Student: This site on phosphatidylserine decarboxylase from a Planctomycetota bacterium mixes leucines and prolines with charged side chains. How can a nanobody cover the greasy parts while satisfying their polar neighbours?

The target is: MGRLARARIPRRLRPSLWTFVAKRLGIDAATVPGYLSDYPDFLTLFTRPLLPDSRPLPESSCWLSPADGRLVAHSTVTAEGSWVIKGTPYSTAELLPDGELNGLLGYQALQIYLSPKDYHRFHAPCDLQILSAVVEPGDLQPVDPSLTRRSMRVLVTNRRILLHCRNSDGTPFALLYVGALNVGGMSFPFDTTLGQGPWVRTSRTYDPPHLLAAGEEMGRFEFGSTVVVFAPPELRSLTELDGQTLARTPLLANPQGPETTPDTSSA

The starting nanobody is: QLQLVESGGGLVQAGGSMRLSCAASGSITGYVMGWHRQAPGKQRELVAAIVSRLTVADDSVKGRFTISRDNTKNTVYLQMNSLKVEDTAVYYCARRDSGEEEFTYWGQGTQVTVSS

Predicted starting complex, target first:
């Protein structure tokens, strides 16, 4: 699959092939920038950018979804260093080396699944600093919840990258990117060596940290994958479990008083 | 087209201070703004960057240089203290647009020369 995904397609065949592929996968060709003939291989098509100006940032202060996909799990990181997603227990020690998640106890974890048809680049959920990256080696098993319902252990068995971040208020948080499907890695414009192998346990600290504005591209998956957002517990999710979310659109609201009781006050 | 205009450069003695300004013809709110410098014979390098209240600075200038911004004036500043001869360079202001890997808009640069 990996070699086939990078196999260069003769230019004259690209429009027909990509039209067929788009139909089979459910990709709306109208959302693919430029001409289909500009895409020399499967990987380039899957890592396509957004149409310019198609996703303007919201005016309200909020955390943005980092990715297109479906919210397949929403849980809390427990004090015992364990958490449960869809009936499957995990421990923080299984997920990452000891101590990497200790500062996130009590945080909410939102798991977003990107299907093969989805846009595969991921974006900064807020103005942030990237302080460090942790690479954990592992497998490339499918991450589709419907295909792995019985175990759901792909978060702790597949290769993954954790970014330790801080928002503009100085609040720590984290983003976990989980690889899947025996193809490729991940790429990160801020650090071009990250996610390109070798896949061995490593850690790196950025000094100075990398700065990104909310909605900036952070990276891209080279095929189907999952993002987990570890966010402060006081933020309120704007997406229901199993709901669709889109990169650069609101995901978590900043805390306010009682959120919107329906307006039942009258005159 | 966004324009960035640097000012405040010039000649200064080692140990001195200088403040650079970058006036933007459009909004800087919500963008990463940066100061870069290019010394003779060297590659351009990031000196400091800012988005909202978050700042970063290169190790060579940390503690000596402070980046700041005034969104109402669409202006970015670089306060340079305890200047050294090796800080001599052309300093460029830049803005990185959302979705771009690199800084997109660049100013013309302002020369800073630090004499011993």
């Amino acid at each position: 699959m990996g070699r086939l995904a990078r196999a260069r397609i003769p230019r004259r065949l690209r429009p027909s092939l990509w039209t067929f592929v788009a139909k089979r996968l459910g990709i709306d060709a109208a959302t693919v920038p430029g001409y289909l003939s500009d895409y020399p291989d499967f990987l380039t098509l899957f890592t396509r950018p957004l149409l310019p100006d198609s996703r303007p940032l919201p005016e309200s202060s909020c955390w943005l979804s980092p990715a297109d996909g479906r919210l397949v799990a929403h849980s809390t990181v427990t004090a015992e260093g364990s958490w449960v997603i869809k009936g499957t227990p995990y421990s923080t020690a299984e997920l990452l080396p000891d101590g990497e998640l200790n500062g996130l106890l009590g945080y909410q974890a939102l798991q977003i699944y990107l299907s093969p048809k989805d846009y595969h680049r991921f974006h900064a959920p807020c103005d942030l600093q990237i302080l460090s990256a942790v690479v954990e080696p592992g497998d490339l098993q499918p991450v589709d919840p419907s295909l792995t319902r019985r175990s759901m252990r792909v978060l702790v068995t597949n290769r993954r990258i954790l970014l330790h971040c801080r928002n503009s208020d100085g609040t720590p948080f984290a983003l976990l990117y989980v690889g899947a499907l025996n193809v490729g890695g991940m790429s990160f414009p801020f650090d071009t060596t990250l996610g390109q192998g070798p896949w061995v346990r490593t850690s790196r600290t950025y000094d100075p940290p990398h700065l990104l504005a909310a909605g900036e591209e952070m990276g891209r998956f080279e095929f189907g994958s999952t993002v987990v957002v570890f966010a402060p517990p006081e933020l309120r999710s704007l997406t229901e479990l199993d709901g669709q979310t889109l990169a650069r659109t609101p995901l978590l609201a900043n805390p306010q008083g009682p959120e919107t009781t329906p307006d039942t006050s009258s005159a | 087209q966004l324009q960035l205009v640097e000012s405040g450069g010039g000649l200064v003695q080692a140990g001195g201070s200088m403040r650079l300004s970058c006036a933007a013809s459009g909004s800087i709110t919500g963008y990463v703004m940066g100061w870069h410098r290019q010394a003779p014979g060297k590659q351009r390098e990031l000196v400091a960057a800012i988005v909202s209240r978050l700042t970063v600075a290169d190790d060579s200038v940390k503690g000596r240089f402070t980046i700041s911004r005034d969104n109402t004036k669409n202006t970015v500043y670089l306060q340079m203290n305890s200047l050294k001869v090796e800080d001599t360079a052309v300093y460029y202001c830049a803005r990185r647009d959302s979705g771009e890997e690199e800084f997109t808009y660049w100013g013309q640069g302002t020369q800073v020369t630090v004499s011993s």

Tutor: All structures and binding effects here are predicted by computation, not measured. Numbering runs sequentially along each chain, without an antibody scheme. Substitutions are always in the binder, and the partners they touch belong to the target.

Student: The first round is Val51Glu/Ser98Gly. Val51, in CDR2, rests against target Asp127, Leu211 and Ala213, while Ser98, in CDR3, hydrogen-bonds to Arg248. What happens?

Tutor: It comes out far behind the start in the prediction. No reliable pose emerges, so the new contacts are unknown. Glutamate plausibly suffers between an acid and two nonpolar residues, though its effect isn't isolated.

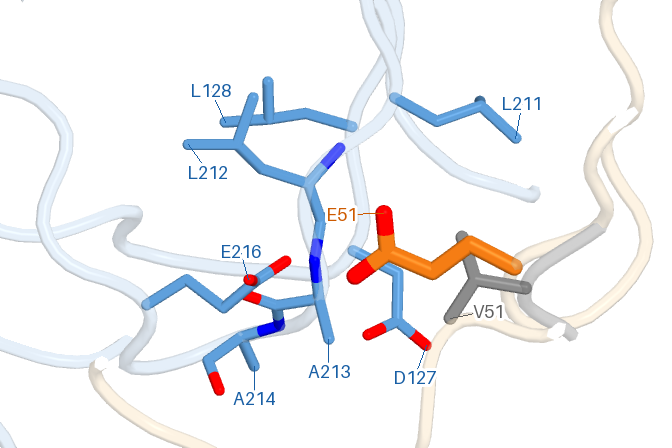
Val51Glu is overlaid on the earlier pose near target Asp127, Leu211 and Ala213, with the old side chain gray, the new orange and the target blue. In every panel, a dashed line is a polar contact in that particular model; the text follows the consensus of the predictions, so the two can differ.

Student: Back to the start, then, with Ala49Asp/Arg53Leu in CDR2. Ala49 grazes target Leu211, and Arg53 forms a salt bridge with Asp169.

Tutor: This falls behind. Asp49 presses on Leu211, Leu53 only brushes Ser168, and binder Thr55 loses its backbone hydrogen bond to Gln129. Both the lost bridge and a charge against leucine could cost something.

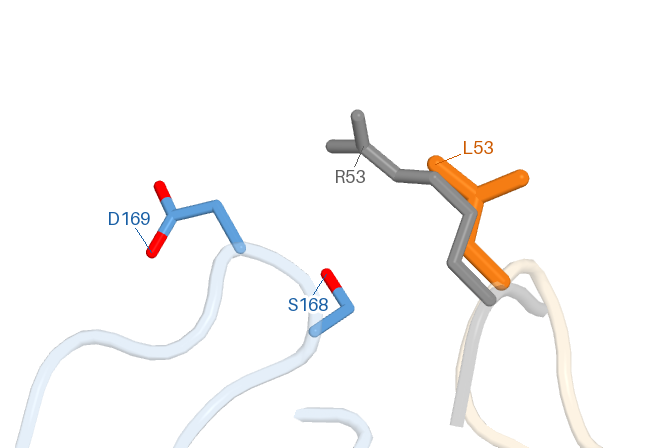
Arg53Leu is shown with target Ser168 and Asp169.

Student: What about Arg53Lys/Val56Asn? Arg53 has that bridge, and Val56, also in CDR2, lies against target Pro208, Pro209 and Leu211.

Tutor: The prediction is about level, so the start stays. Lys53 loses the bridge, while Asn56 touches Pro208 and Leu211 and hydrogen-bonds to Pro209's backbone. That bond may offset the losses, which include one contact each from binder Leu54 and Thr55.

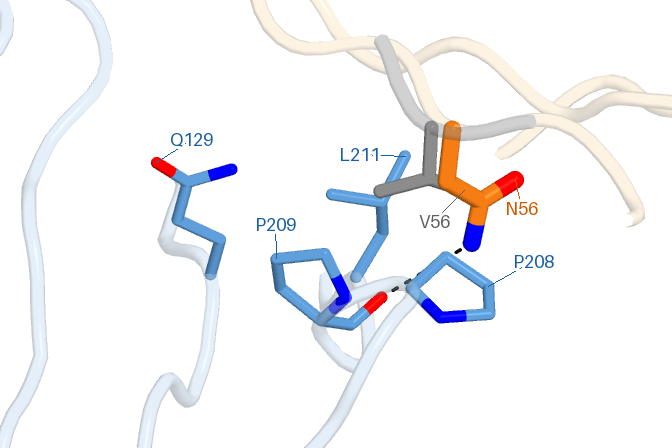
Val56Asn is shown with target Pro208, Pro209 and Leu211.

Student: And Val56Thr/Glu101Pro? Val56 covers that same patch, and Glu101, in CDR3, leans on target Pro189.

Tutor: The pair comes out ahead and becomes the best design so far. Both positions keep their partners, and binder Leu54 loses Leu211, so contacts don't explain the gain. Threonine preserves valine's branched shape, and proline might stiffen the loop or remove an unhelpful charge.

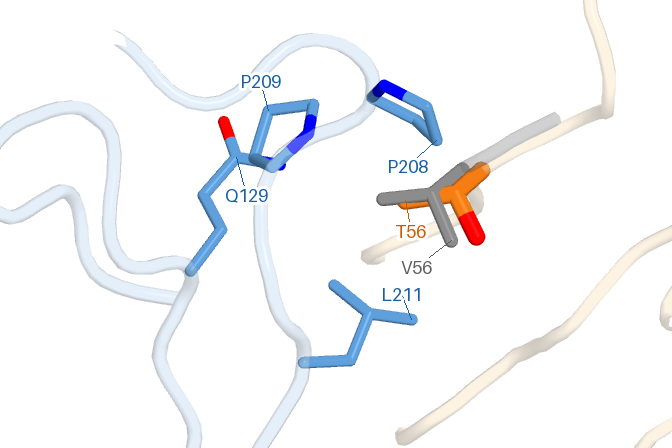
Val56Thr is shown with target Pro208, Pro209 and Leu211.

Student: On that background comes Arg96Asn/Asp97Arg, in CDR3. Arg96 hydrogen-bonds to target Leu211's backbone and forms a salt bridge with Glu216, which Asp97 just brushes.

Tutor: It lands behind. Asn96 hydrogen-bonds to Glu216, Arg97 finds no lasting partner, and binder Gly99 gains a backbone bond with Glu217. Moving the positive charge one place along apparently cannot replace Arg96's two interactions.

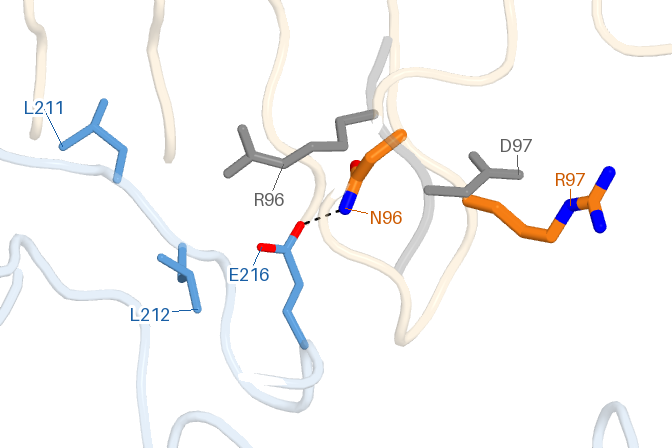
Arg96Asn/Asp97Arg is shown with target Leu211, Leu212 and Glu216.

Student: How does Arg53Tyr/Asp97Pro fare? In the best design so far, Arg53 only skims target Ser168, and Asp97 skims Glu216.

Tutor: Far behind in the prediction. The same faint contacts remain and offer no explanation. Proline might bend the backbone awkwardly beside binder Arg96, but tyrosine could also contribute.

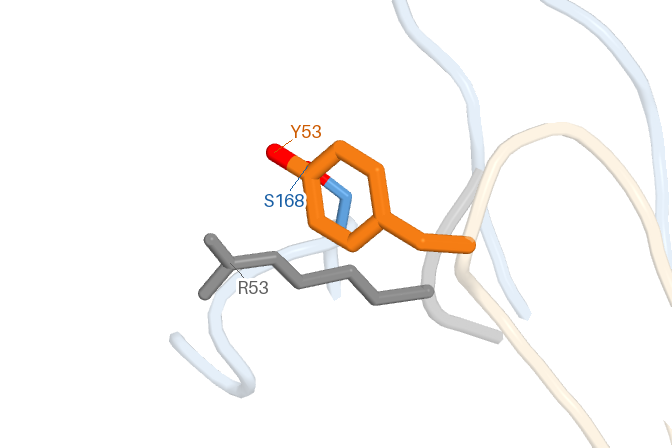
Arg53Tyr is shown with target Ser168.

Student: Next is Val32Ile/Asp97Asn. Val32, in CDR1, sits against target Leu212 and Ala213, and Asp97 lightly touches Glu216.

Tutor: The prediction puts it far behind. Ile32 adds Leu211, and Asn97 still grazes Glu216. Binder Leu54 regains Leu211, but Thr56 leaves both target prolines. The extra bulk may shift the nanobody, or Asp97 may matter to loop shape.

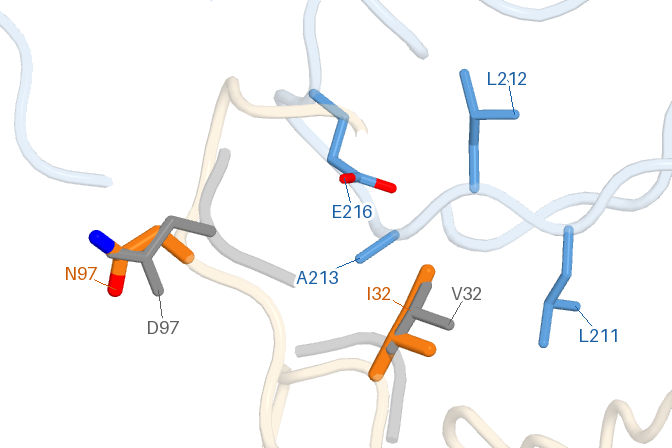
Val32Ile/Asp97Asn is shown with target Leu211, Leu212, Ala213 and Glu216.

Student: What of Ile50Trp/Gly99His? Ile50, in CDR2, hardly reaches target Leu211, and Gly99, in CDR3, brushes Glu216 and Glu217.

Tutor: That comes out behind. Trp50 still hardly reaches Leu211, while His99 rests on Arg248 and hydrogen-bonds to it. Binder Leu54 and Arg96 gain packing, but Thr56 again loses the prolines. Perhaps the large tryptophan displaces CDR2, outweighing the additions.

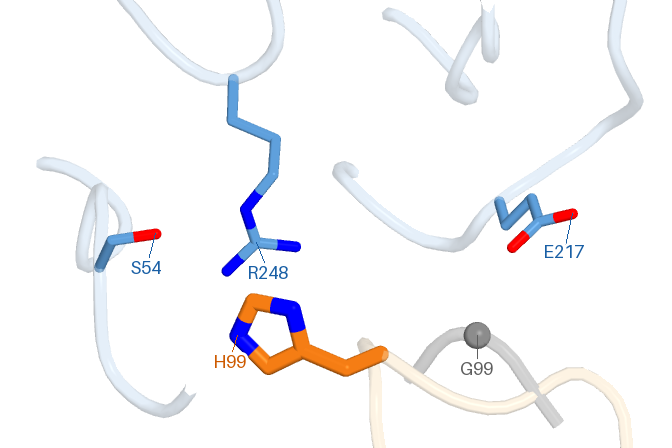
Gly99His is shown with target Ser54, Glu217 and Arg248.

Student: Then Val51His/Arg53Thr? Val51 nestles among target Asp127, Leu211 and Ala213, and Arg53 grazes Ser168.

Tutor: It drops far behind, with no dependable pose. Both rounds replacing Val51 end this way, suggesting that larger polar side chains fit poorly there, although each includes a second substitution.

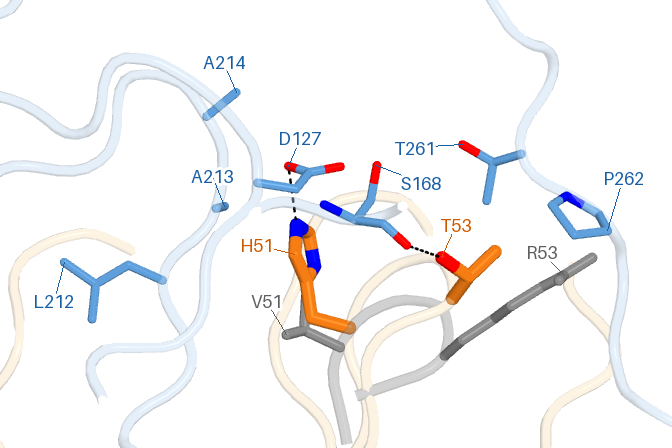
Val51His/Arg53Thr is shown with target Asp127, Ser168 and Ala213.

Student: Consider Ser98Gly/Pro101Ala. Ser98 now hydrogen-bonds to target Arg248 and the backbone of Gly215, and Pro101 rests on Pro189.

Tutor: This comes out ahead in the prediction, and both substitutions carry forward. Gly98 gives up those bonds and merely brushes Glu216, while Ala101 keeps Pro189. The contacts don't account for the improvement, but a more flexible CDR3 might settle with less strain.

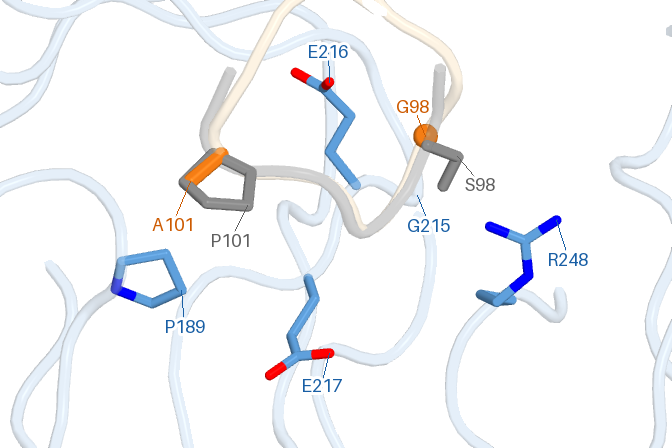
Ser98Gly/Pro101Ala is shown with target Pro189, Gly215, Glu216 and Arg248.

Student: From there, what does Tyr31Gln/Ile50Asp do? Tyr31, in CDR1, has slight contact with target Ala213, as Ile50 has with Leu211.

Tutor: It leaves the design far behind. Gln31 has no stable partner, and Asp50 skims Leu211. Binder Leu54 regains Leu211, while Thr56 trades its proline packing for a hydrogen bond to Pro209's backbone. The old residues may support the nanobody's own loops.

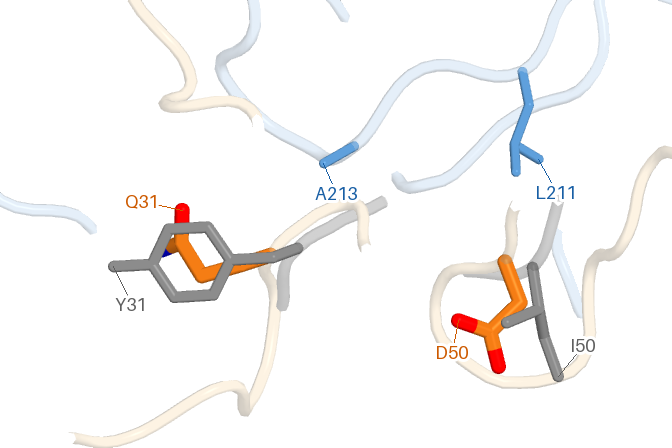
Tyr31Gln/Ile50Asp is shown with target Leu211 and Ala213.

Student: And Arg96Leu/Gly98Ser? Arg96 holds target Glu216 and Leu211's backbone, while Gly98 grazes Glu216.

Tutor: This variant is far behind too. Leu96 lies against Glu216, Ser98 hydrogen-bonds to Arg248, and binder Ser52 loses its bond to Asp127. Leucine's side chain can make neither of arginine's polar interactions, which is the likeliest cause.

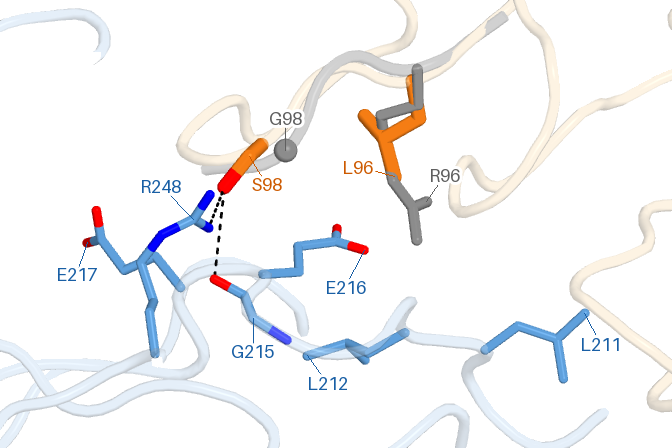
Arg96Leu/Gly98Ser is shown with target Leu211, Glu216 and Arg248.

Student: How about Arg53Asn/Gly99Arg? In the best design so far, Arg53 again bridges to target Asp169, and Gly99 skims Glu216 and Glu217.

Tutor: The prediction puts it ahead, and both are kept. Asn53 rests on Ser168 and hydrogen-bonds to its backbone. Arg99 lies against target Asp53 and Arg248, bonds to target Ser54's backbone, and pairs backbone to backbone with Glu217. Binder Gly98 gains a backbone bond to Arg248. Together these probably outweigh the lost bridge and the repulsion between Arg99 and Arg248.

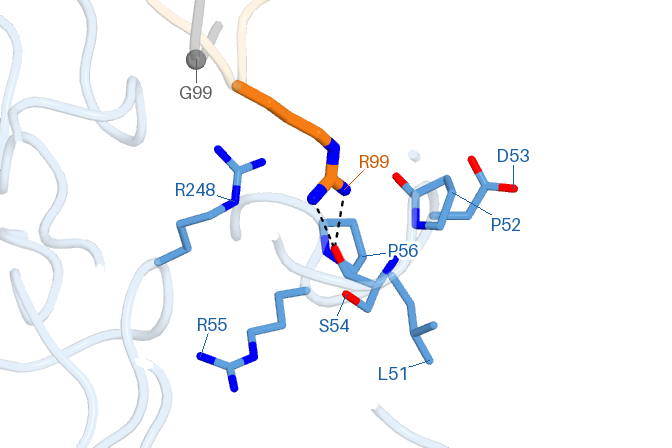
Gly99Arg is shown with target Asp53, Ser54 and Arg248.

Student: Now take Gly98Ser/Glu100Asp. Gly98 has that backbone bond, and Glu100, in CDR3, forms a salt bridge with target Arg121 while sitting near Glu217.

Tutor: It comes out behind. Ser98 keeps the bond, and binder Arg99 adds one to target Leu51's backbone. Asp100, however, loses the bridge and stays near Glu217. The shorter acid seems to keep the repulsion without reaching the attraction.

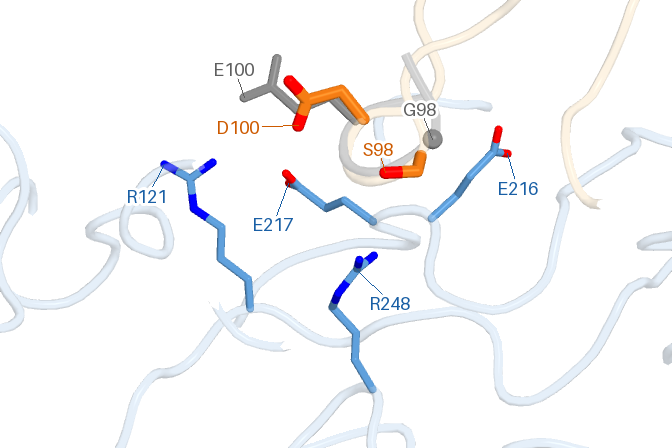
Gly98Ser/Glu100Asp is shown with target Arg121, Glu217 and Arg248.

Student: What about Arg96Glu/Arg99Gly? Arg96 engages target Leu211 and Glu216, and Arg99 contacts target Asp53, Ser54, Glu217 and Arg248.

Tutor: That falls far behind in the prediction. Glu96 puts a negative charge beside Glu216, and Gly99 retains only the backbone bond with Glu217. Turning attraction into repulsion probably compounds the loss of Arg99's reach.

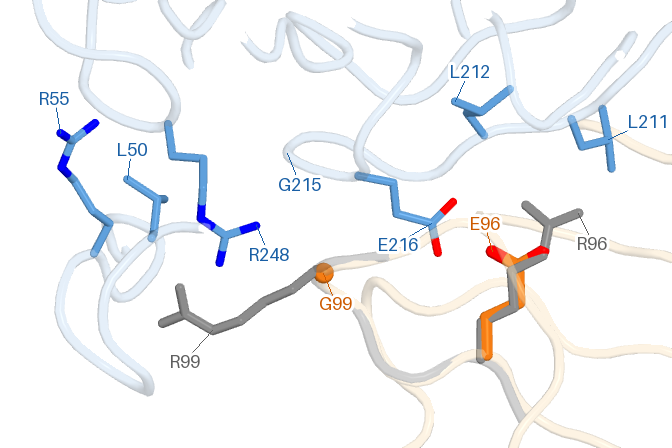
Arg96Glu/Arg99Gly is shown with target Leu211, Glu216 and Arg248.

Student: Which design is best overall?

Tutor: The one carrying Arg53Asn/Val56Thr/Ser98Gly/Gly99Arg/Glu101Ala comes out far ahead of the start, with a confidently predicted interface.

Its sequence is: QLQLVESGGGLVQAGGSMRLSCAASGSITGYVMGWHRQAPGKQRELVAAIVSNLTTADDSVKGRFTISRDNTKNTVYLQMNSLKVEDTAVYYCARRDGREAEFTYWGQGTQVTVSS

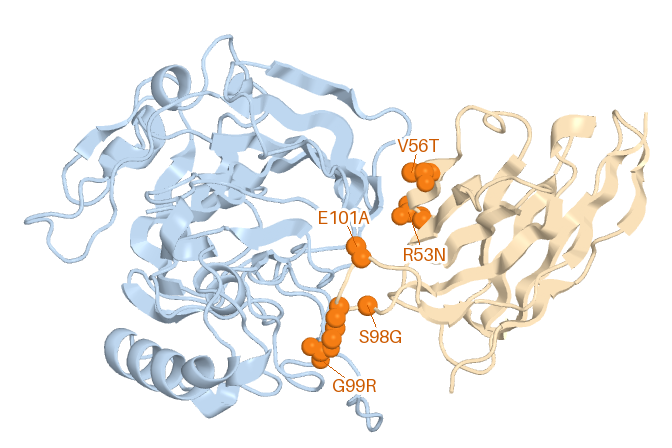
The whole final complex shows the target in pale blue, the binder in pale orange and side chains that differ from the start as orange spheres.

Student: So what does this target want from a binder?

Tutor: The predictions favor compact side chains over the target's nonpolar stretch: binder Val32 on Leu212 and Ala213, Val51 on Leu211 and Ala213, and Thr56 on Pro208, Pro209 and Leu211. Binder Leu54 covers the neighbouring surface around Leu128, with polar Asn53 meeting Ser168.

Around that centre, they favor long charged side chains that reach their partners. Binder Arg96 pairs with Glu216, Glu100 with Arg121, and framework Lys62, never varied, with Asp207. Arg99 extends to the target loop at Asp53 and Ser54, while Gly98 offers its backbone to Arg248.

They disfavor larger polar residues at binder position 51, replacing Arg96, shortening Glu100, and changes that pull Thr56 off both prolines. Even lightly touching residues such as Ile50 and Asp97 deserve caution, and an added hydrogen bond guarantees nothing. Since the substitutions all come in pairs, each single-position preference remains an inference.